Redesigning an antibody Fv against a YcgL domain-containing protein, one variant at a time

The target is the YcgL domain-containing protein from a Halieaceae bacterium, and the binder is an antibody Fv with a heavy chain (HC) and a light chain (LC).

Target sequence: MSECEPIEVDIYKTARRAETFLFVPAGVSPDAWPDGLADTFSPAERVMGLTLTAQQPLAAQPATEVMAAIKERGYFLQLPPNPISAVSPEESAEC

Starting design: VH: QVQLVESGGGVVQPGGSLRLSCAASGFFFSLSAMHWVRQVPGKGLEWVAIIYPLGSLIYYADSVQGRFTISRDNSKKTLFLRMNSLRAEDTAVYYCAKQRYVGSSLAYWGQGTLVTVSS VL: DIQMTQSPSTLSASVGDRVTITCRASQGISNYLAWYQQKPGKAPKLLIYKASTLQSGVPSRFSGSGSGTEFTLTITSLQPEDFATYYCQQNYSFWTFGQGTKVEIK

Folding the sequences together gives this model.
């Protein structure tokens, strides 16, 4: 694995989806989000900005997986941890 | 660099109350689900409670439901457990733990704080 | 309400031995299974998650296998630092630990 460049991200929440966080590249406004995402995640509230690095074990839940998702899809959706298997975050699940 | 430090343990009589704290650093606390897990002397580990990052979802083990309250202060990066109506079987070392997002396992643990319920 | 049963409860072994610990779930849990190591006076340390994935920094002599209801932790060449108590834990529905397996020096 070669070194990955850091990614600046903005993190959003919405009252419509409890305990769910959306990570997008910094400066990408809600108007530029993919249509399906914007429809289900609006109104959105910015929680914080941060810099993700591949070596940073301090980032919210494995930084390399977040960075890979942003590279592949343009966003990462952190779902609430599943106390019941039918909605498991791991089962998003193209692992 | 992830650090979790529990405090507030001690000796308390049956029926009493106690509040545990867990100071967190070295990670984005406000984005992390947090747990309490206890270990009763002579027994194994028992999961106690989870609180989700924004505090809007909370679950308890049946053994503590209605008696214990988990809470968090994201601005102070602190997790709490308020324990009411304590019983002898609540005697344990109490750990706070940070959940791993992938796998939902407990990747980082504090050192624990001892709660003893005896007359 | 998923119960986890470990076997054996206690195991005596020598340095260099291959050690196997099993964990059985009362219902199917897919691969939502973790293994922890705990030494006296210390907090548990995560070894394996998702049944078979090593946590960062865990030696390769540890491995996990299984899915559904039967799971195994294997230490292929036991080292002096591996004498400890080991716990399995499911997180398919809530979080439930096995009762533990103590690995002692023979």
């Amino acid at each position: 694995m070669s070194e990955c460049e850091p990614i600046e991200v903005d993190i959003y929440k919405t009252a419509r989806r409890a305990e769910t966080f959306l990570f997008v590249p910094a400066g990408v406004s809600p108007d530029a989000w993919p249509d399906g995402l914007a429809d289900t995640f609006s109104p959105a509230e910015r929680v914080m900005g941060l810099t993700l690095t591949a070596q940073q074990p301090l980032a919210a839940q494995p930084a390399t997986e977040v960075m890979a998702a942003i590279k592949e899809r343009g966003y990462f959706l952190q779902l609430p941890p599943n106390p019941i298997s039918a909605v498991s975050p791991e089962e998003s699940a193209e692992c | 660099q992830v650090q979790l430090v529990e405090s507030g343990g001690g000796v308390v009589q049956p029926g009493g109350s106690l509040r545990l704290s867990c100071a967190a650093s070295g990670f984005f606390f406000s984005l992390s689900a947090m747990h309490w897990v206890r270990q009763v002397p002579g027994k194994g580990l028992e999961w106690v409670a989870i609180i989700y990052p924004l505090g809007s979802l909370i679950y308890y083990a049946d053994s503590v439901q209605g008696r214990f309250t988990i809470s968090r202060d994201n601005s102070k990066k602190t997790l709490f457990l308020r324990m009411n109506s304590l019983r002898a079987e609540d005697t344990a070392v109490y750990y706070c733990a940070k959940q791993r997002y992938v796998g939902s396992s407990l990747a980082y643990w504090g050192q624990g704080t001892l709660v003893t319920v005896s007359s | 309400d998923i119960q986890m049963t470990q076997s054996p409860s206690t195991l005596s072994a020598s340095v260099g031995d291959r050690v196997t610990i099993t964990c059985r779930a009362s219902q199917g849990i897919s691969n939502y299974l973790a293994w922890y190591q705990q030494k006296p006076g210390k907090a548990p340390k995560l070894l394996i998650y998702k049944a078979s994935t090593l946590q960062s920094g865990v030696p390769s002599r540890f491995s996990g296998s299984g899915s559904g209801t039967e799971f195994t932790l294997t230490i292929t060449s036991l080292q002096p630092e591996d004498f400890a108590t080991y716990y399995c834990q499911q997180n398919y529905s809530f979080w439930t630990f096995g009762q533990g397996t103590k690995v002692e020096i023979k």

None of these binders has been made or tested in a lab: the structures, and every effect on binding, are computed predictions. Residues are numbered sequentially along each chain as shown.

We begin with a variant carrying two edits in CDR-H3, HC R100->Y and HC Q99->N. Predicted binding is stronger, so both edits are carried forward and this becomes the parent. The model of the starting design never settles on a place to sit, so there are no trustworthy old contacts to compare. In the new model, N99 rests against the target's P81 and Y100 against its A60. A plausible reason is that an aromatic ring suits this nonpolar patch better than a charged arginine, but the two edits came together and neither can take the credit alone.

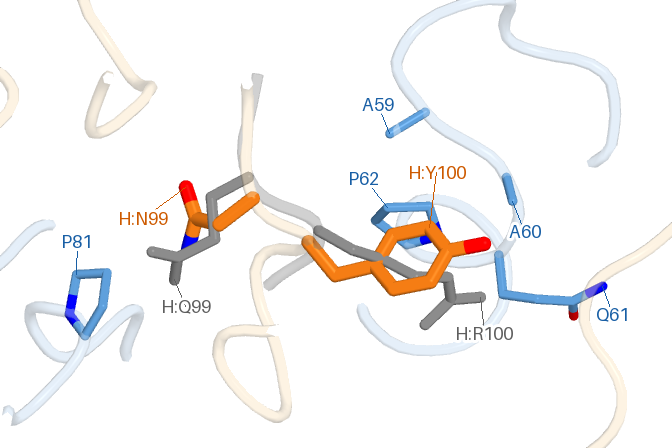
Close-up of HC R100->Y and HC Q99->N, with the old side chains gray, the new ones orange, and the target's A59, A60, Q61, P62 and P81 in blue. Only one of the repeated predictions is pictured each time, with dashes for its possible hydrogen bonds; the description keeps to bonds found in a majority of the models.

The next variant has a single edit in CDR-H2, HC L54->T. Predicted affinity is essentially unchanged, and the parent stays. In the parent, L54 lies against the target's K13, E19 and F21, and its backbone hydrogen-bonds to E19. T54 keeps that backbone bond and adds a hydrogen bond from its side chain to E19, but gives up K13 and F21. Perhaps the new polar contact makes up for the lost greasy ones. Elsewhere, HC S32 gains A59 while LC Y32 loses S85.

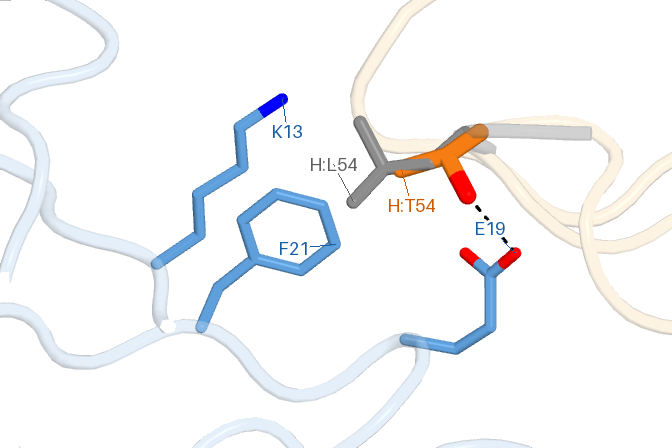
Close-up of HC L54->T with the target's K13, E19 and F21.

Now a variant that pairs HC L54->R with LC Y92->R, the second in CDR-L3. It is a much poorer predicted binder, and the parent stays. L54 had its contacts with K13, E19 and F21; Y92 touched S85 and shared a backbone-to-backbone hydrogen bond with it. In the variant, neither arginine has a dependable position against the target. One likely problem is charge: R54 would arrive near K13, which is also positive, and beside the greasy F21. The pair doesn't tell us which arginine does more harm.

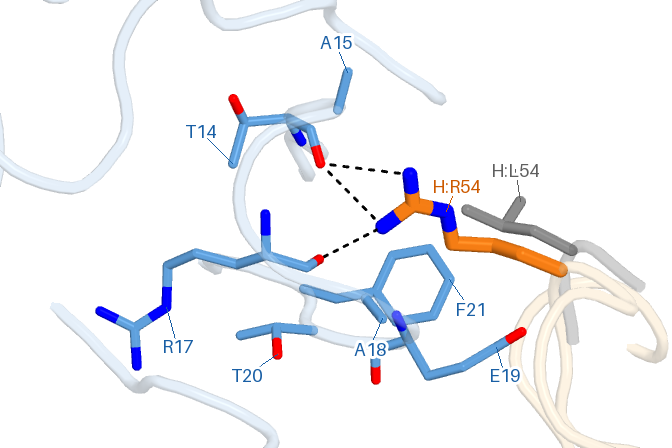
Close-up of HC L54->R with the target's T14, A15, R17, A18, E19, T20 and F21.

The variant after that combines HC G55->N in CDR-H2 with LC W95->L in CDR-L3. Predicted binding is far weaker, and the parent stays. G55 offers its backbone to E19 in a hydrogen bond, and W95 lies against P83. Neither contact can be relied on in the new model. Leucine has much less surface than tryptophan to lay over a proline, which may be part of the story, but the asparagine could matter just as much.

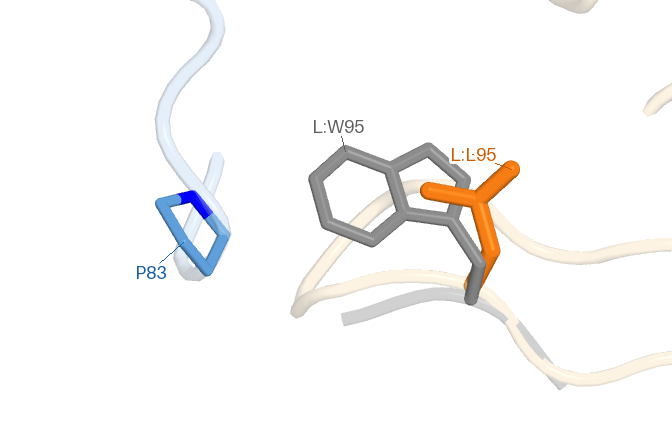
Close-up of LC W95->L beside the target's P83, with the variant laid onto the earlier design's pose.

Staying in CDR-H2, the next variant makes HC Y52->D and HC P53->A. The pair is predicted to be very harmful, and the parent is kept. Y52 is a busy residue: its ring rests on E19, P80 and P81, and its side chain hydrogen-bonds to the backbone of P81. Its neighbour P53 covers F21. With both replaced, the interface is no longer modelled with any certainty. Aspartate has no ring to cover the prolines, and it would bring negative charge near E19, which is negative too. How much P53->A adds is unknown.

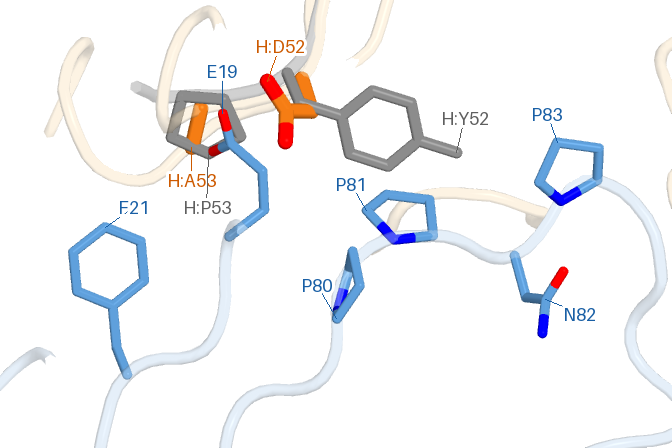
Close-up of HC Y52->D and HC P53->A near the target's E19, F21, P80, P81, N82 and P83, with the variant laid onto the earlier design's pose.

Here the edits are HC S30->T in CDR-H1 and HC S56->R in CDR-H2. This variant is a poorer predicted binder, and the parent stays. S30 only grazes F21, whereas S56 hydrogen-bonds to E19 through both its backbone and its side chain. Neither new residue is placed convincingly. Opposite charges might have favored arginine next to E19, so charge alone doesn't account for the loss; the size of the new side chain may be the trouble.

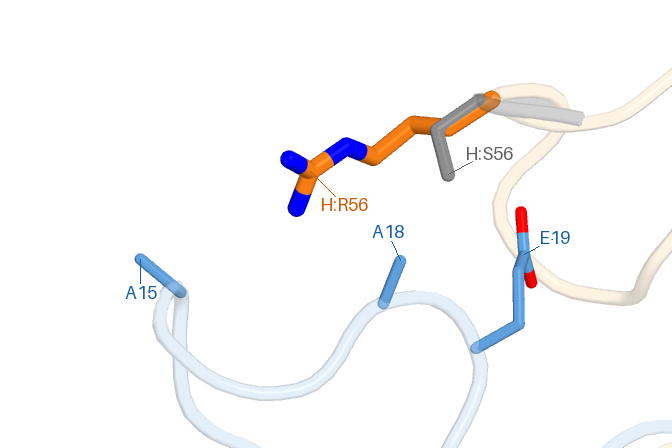
Close-up of HC S56->R with the target's A15, A18 and E19.

Next come HC A33->V in CDR-H1 and HC Y101->S in CDR-H3. Together they are predicted to be harmless, with no real gain either, so the parent stays. V33 sits on P81 just as A33 did. At 101, the tyrosine touched Q78, while the serine touches Q61 and P62. LC F94 picks up I84, but HC F28 loses L58, and hydrogen bonds from HC L31 to Q78 and from LC S93 to P83 disappear. These gains and losses may roughly cancel.

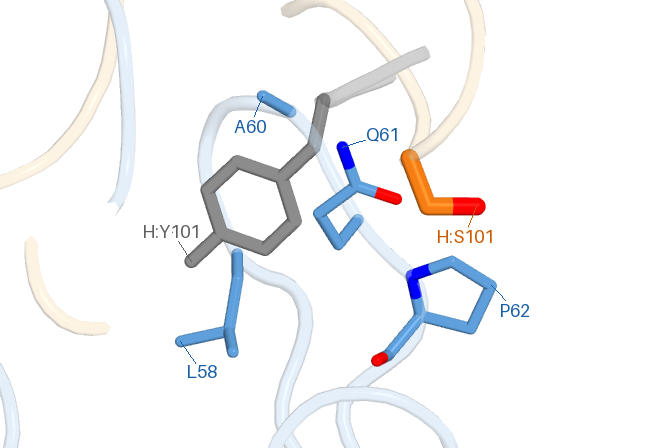
Close-up of HC Y101->S with the target's L58, A60, Q61 and P62, the old binder laid onto the new pose.

We return to CDR-H2 for HC L54->G with HC I58->T. The variant is expected to hurt binding, and the parent stays. L54 has the contacts we have already met, with K13, E19 and F21, while I58 has no lasting contact with the target. In the variant, neither position is docked with confidence. Glycine has no side chain to cover F21, and unlike T54 it can't replace that packing with a side-chain hydrogen bond. That makes 54 the likelier culprit, though the pair can't prove it.

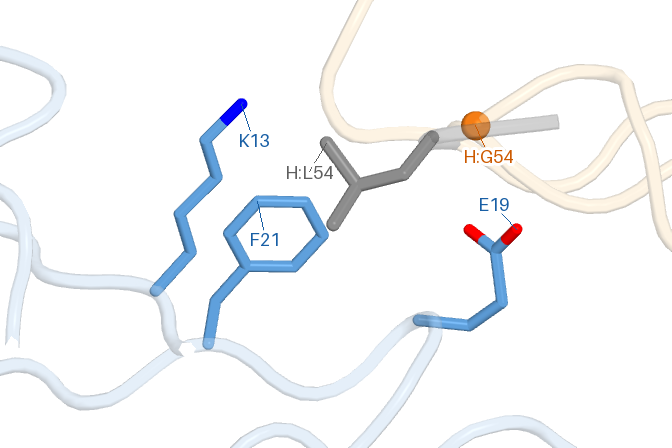
Close-up of HC L54->G with the target's K13, E19 and F21.

Now a single edit in CDR-H3, HC V102->W. Predicted affinity is higher, and W102 joins the parent. V102 did little more than brush E65. W102 lies over A60, P81, P83 and V87, and its backbone pairs with that of A59. The whole pose shifts: HC Y100 now reaches Q55, hydrogen-bonding to its backbone, and HC L57 meets P80, while F28, L31 and A33 lose some earlier contacts. The simplest reading is that a broad aromatic side chain suits this patch of prolines and small nonpolar residues.

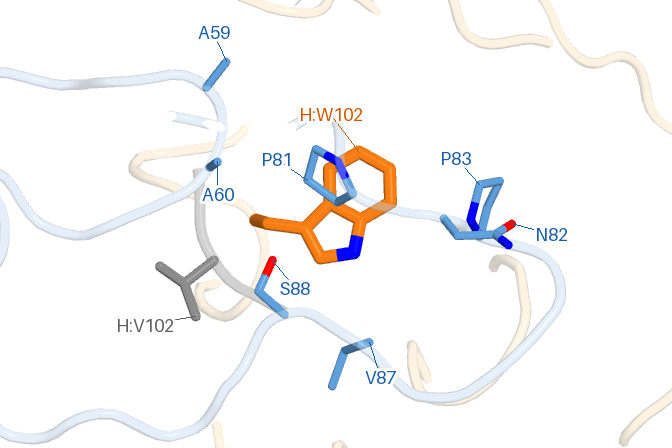
Close-up of HC V102->W with the target's A59, A60, P81, N82, P83, V87 and S88.

On the light chain, the next variant has LC Y92->T and LC W95->Y, both in CDR-L3. It is a far poorer predicted binder, and the parent stays. Y92 was only skimming S85, A86 and V87, and T92 does no more than skim I84. W95 rested on P83; Y95 has no lasting contact. Tyrosine is still aromatic, so a ring by itself may not be enough at 95, where tryptophan's extra breadth could count. HC Y100 also loses its contacts with Q55 and P57, although LC Y32 gains A86.

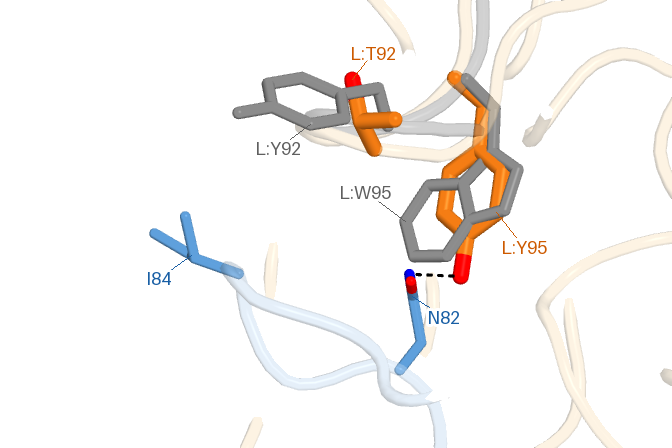
Close-up of LC Y92->T and LC W95->Y with the target's N82 and I84, the old binder laid onto the new pose.

The following variant changes one residue in each chain's first loop: HC L31->F and LC Y32->R. Predicted binding is much weaker, and the parent stays. L31 nestles among I11, F21 and M48, and its backbone pairs with that of A59. LC Y32 lies on V87. Neither replacement finds a trustworthy place. A charged arginine is a poor match for a greasy valine, and phenylalanine may be too bulky for the space leucine fills, but the two effects can't be separated.

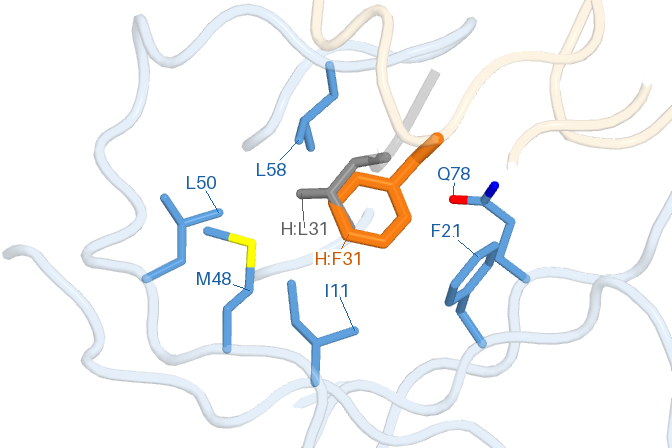
Close-up of HC L31->F with the target's I11, F21, M48, L50, L58 and Q78.

HC Y101->R, in CDR-H3, is made alone. It is predicted to be very harmful, and the parent stays. Y101 covers Q61 and P62; R101 loses both and has only a backbone-to-backbone hydrogen bond with A60. Nearby, Y100 lets go of Q55 and L57 of P80, even as F28, L31 and K98 make new contacts. Serine was tolerated at 101 earlier, though alongside another edit and in a different parent, so arginine's charge and length may matter more than the missing ring.

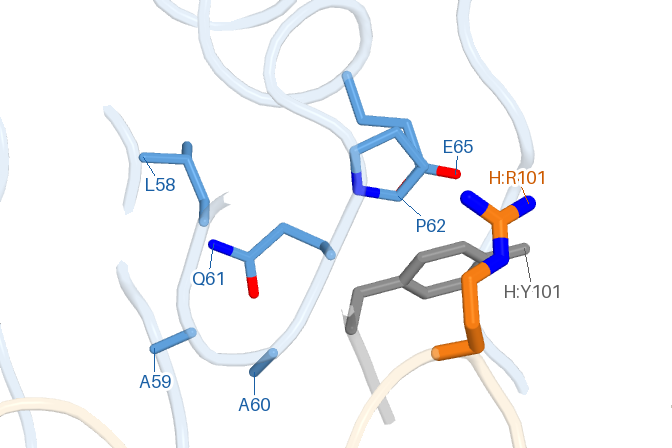
Close-up of HC Y101->R with the target's L58, A59, A60, Q61, P62 and E65.

Then come HC S56->E in CDR-H2 and LC Y92->F in CDR-L3. The variant is expected to hurt badly, and the parent stays. S56 makes its two kinds of hydrogen bond to E19, while Y92 only skims S85, A86 and V87. Both replacements lose any clear placement. Glutamate facing E19 sets two negative charges against each other, which probably contributes. The light contacts of Y92 don't show whether losing its hydroxyl matters.

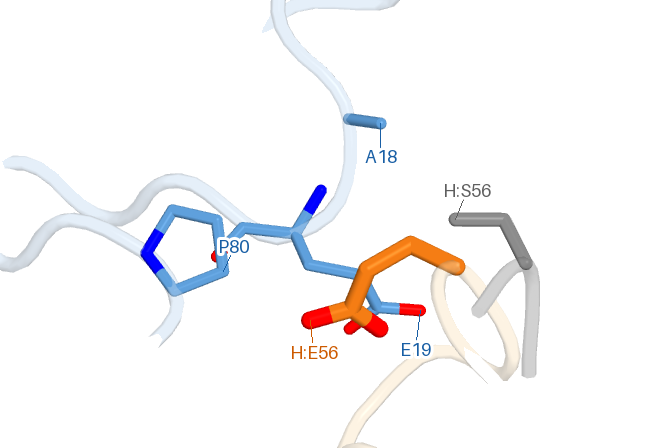
Close-up of HC S56->E near the target's A18, E19 and P80, with the variant laid onto the earlier design's pose.

The next variant has HC A33->I in CDR-H1 and HC L54->M in CDR-H2. It is a better predicted binder, and both edits enter the parent. A33 merely touched A59, while I33 rests firmly on A59 and P81. M54 keeps L54's contacts, including the backbone bond to E19, and adds T20. LC Y32 gains A86, although L57 loses P80 and Y100 no longer rests on Q55. Larger nonpolar side chains probably fill these spots better, but the credit is shared.

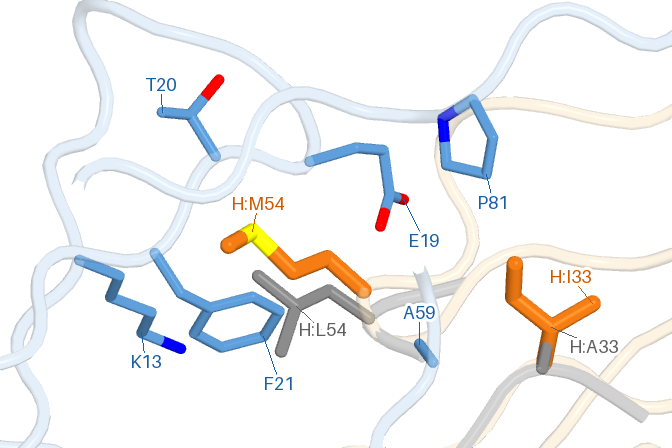
Close-up of HC L54->M and HC A33->I with the target's K13, E19, T20, F21, A59 and P81.

Now HC F28->L in CDR-H1 comes with HC M54->L, which restores the original leucine. Predicted binding is stronger again, and both are carried forward. F28 lay on M48, L50 and Q56; L28 keeps the two greasy residues and drops the glutamine. L54 gives up T20 but holds K13, E19 and F21, and HC L31 loses I11. On balance contacts are lost rather than gained, so they don't explain the improvement.

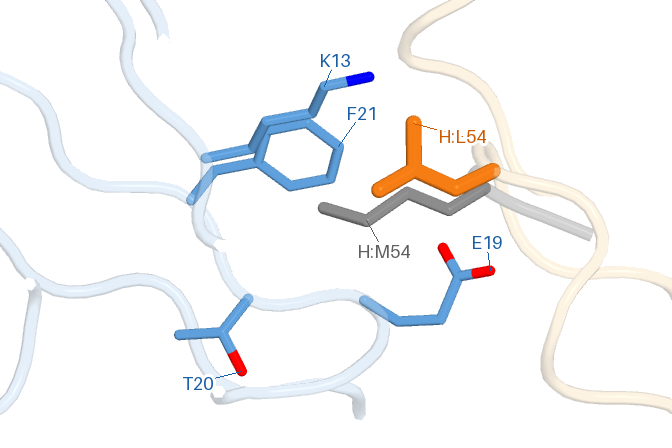
Close-up of HC M54->L with the target's K13, E19, T20 and F21.

That variant is the best design overall, and its predicted binding is far stronger than the starting design's. It differs from the start by HC F28->L, A33->I, Q99->N, R100->Y and V102->W.

Final design: VH: QVQLVESGGGVVQPGGSLRLSCAASGFLFSLSIMHWVRQVPGKGLEWVAIIYPLGSLIYYADSVQGRFTISRDNSKKTLFLRMNSLRAEDTAVYYCAKNYYWGSSLAYWGQGTLVTVSS VL: DIQMTQSPSTLSASVGDRVTITCRASQGISNYLAWYQQKPGKAPKLLIYKASTLQSGVPSRFSGSGSGTEFTLTITSLQPEDFATYYCQQNYSFWTFGQGTKVEIK

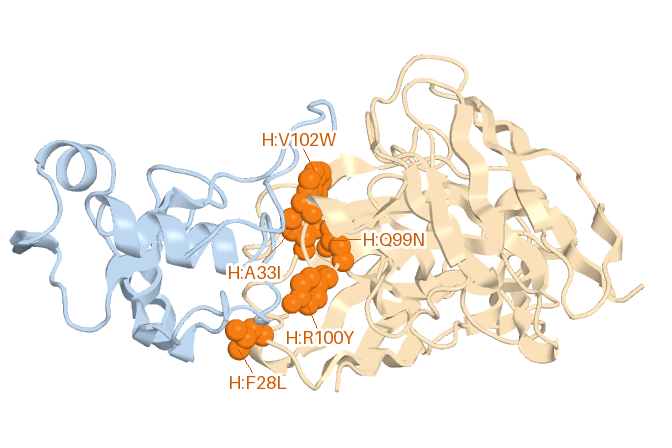
The whole final complex, target pale blue and binder pale orange, with the side chains that differ from the start as orange spheres.

So what does this target want from a binder? The predictions favor a mostly nonpolar surface with a few well-placed hydrogen bonds.

In CDR-H1, L28 and L31 cover M48, with L50 and F21 alongside, and I33 meets A59 and P81. Medium-sized greasy side chains look suitable here.

In CDR-H2, position 54 favors leucine or methionine against K13 and F21. Threonine holds its own, while arginine and glycine fare worse in paired edits. Y52 covers E19 and the prolines at 80 and 81, and it looks worth keeping, as does P53 over F21. Keep 55 and 56 small, because both bond to E19; every larger or charged replacement there came in a losing pair.

In CDR-H3, Y100 bonds to the backbone of Q55 and rests on P57, Y101 covers A60, Q61 and P62, and W102 spans A60, P81 and P83. The clearest lessons come from edits made alone: tryptophan helps at 102, and arginine hurts at 101.

On the light chain, W95 and F94 sit on P83, and Y32 reaches A86, V87 and S88. Keep the tryptophan at 95, since leucine and tyrosine both lose there, though always with a partner edit. Leave Y92 alone too: each replacement sits in a losing pair, for reasons its contacts don't reveal.

Above all, the predictions advise against putting charge into this surface: every variant that adds a charged side chain is predicted to bind more weakly.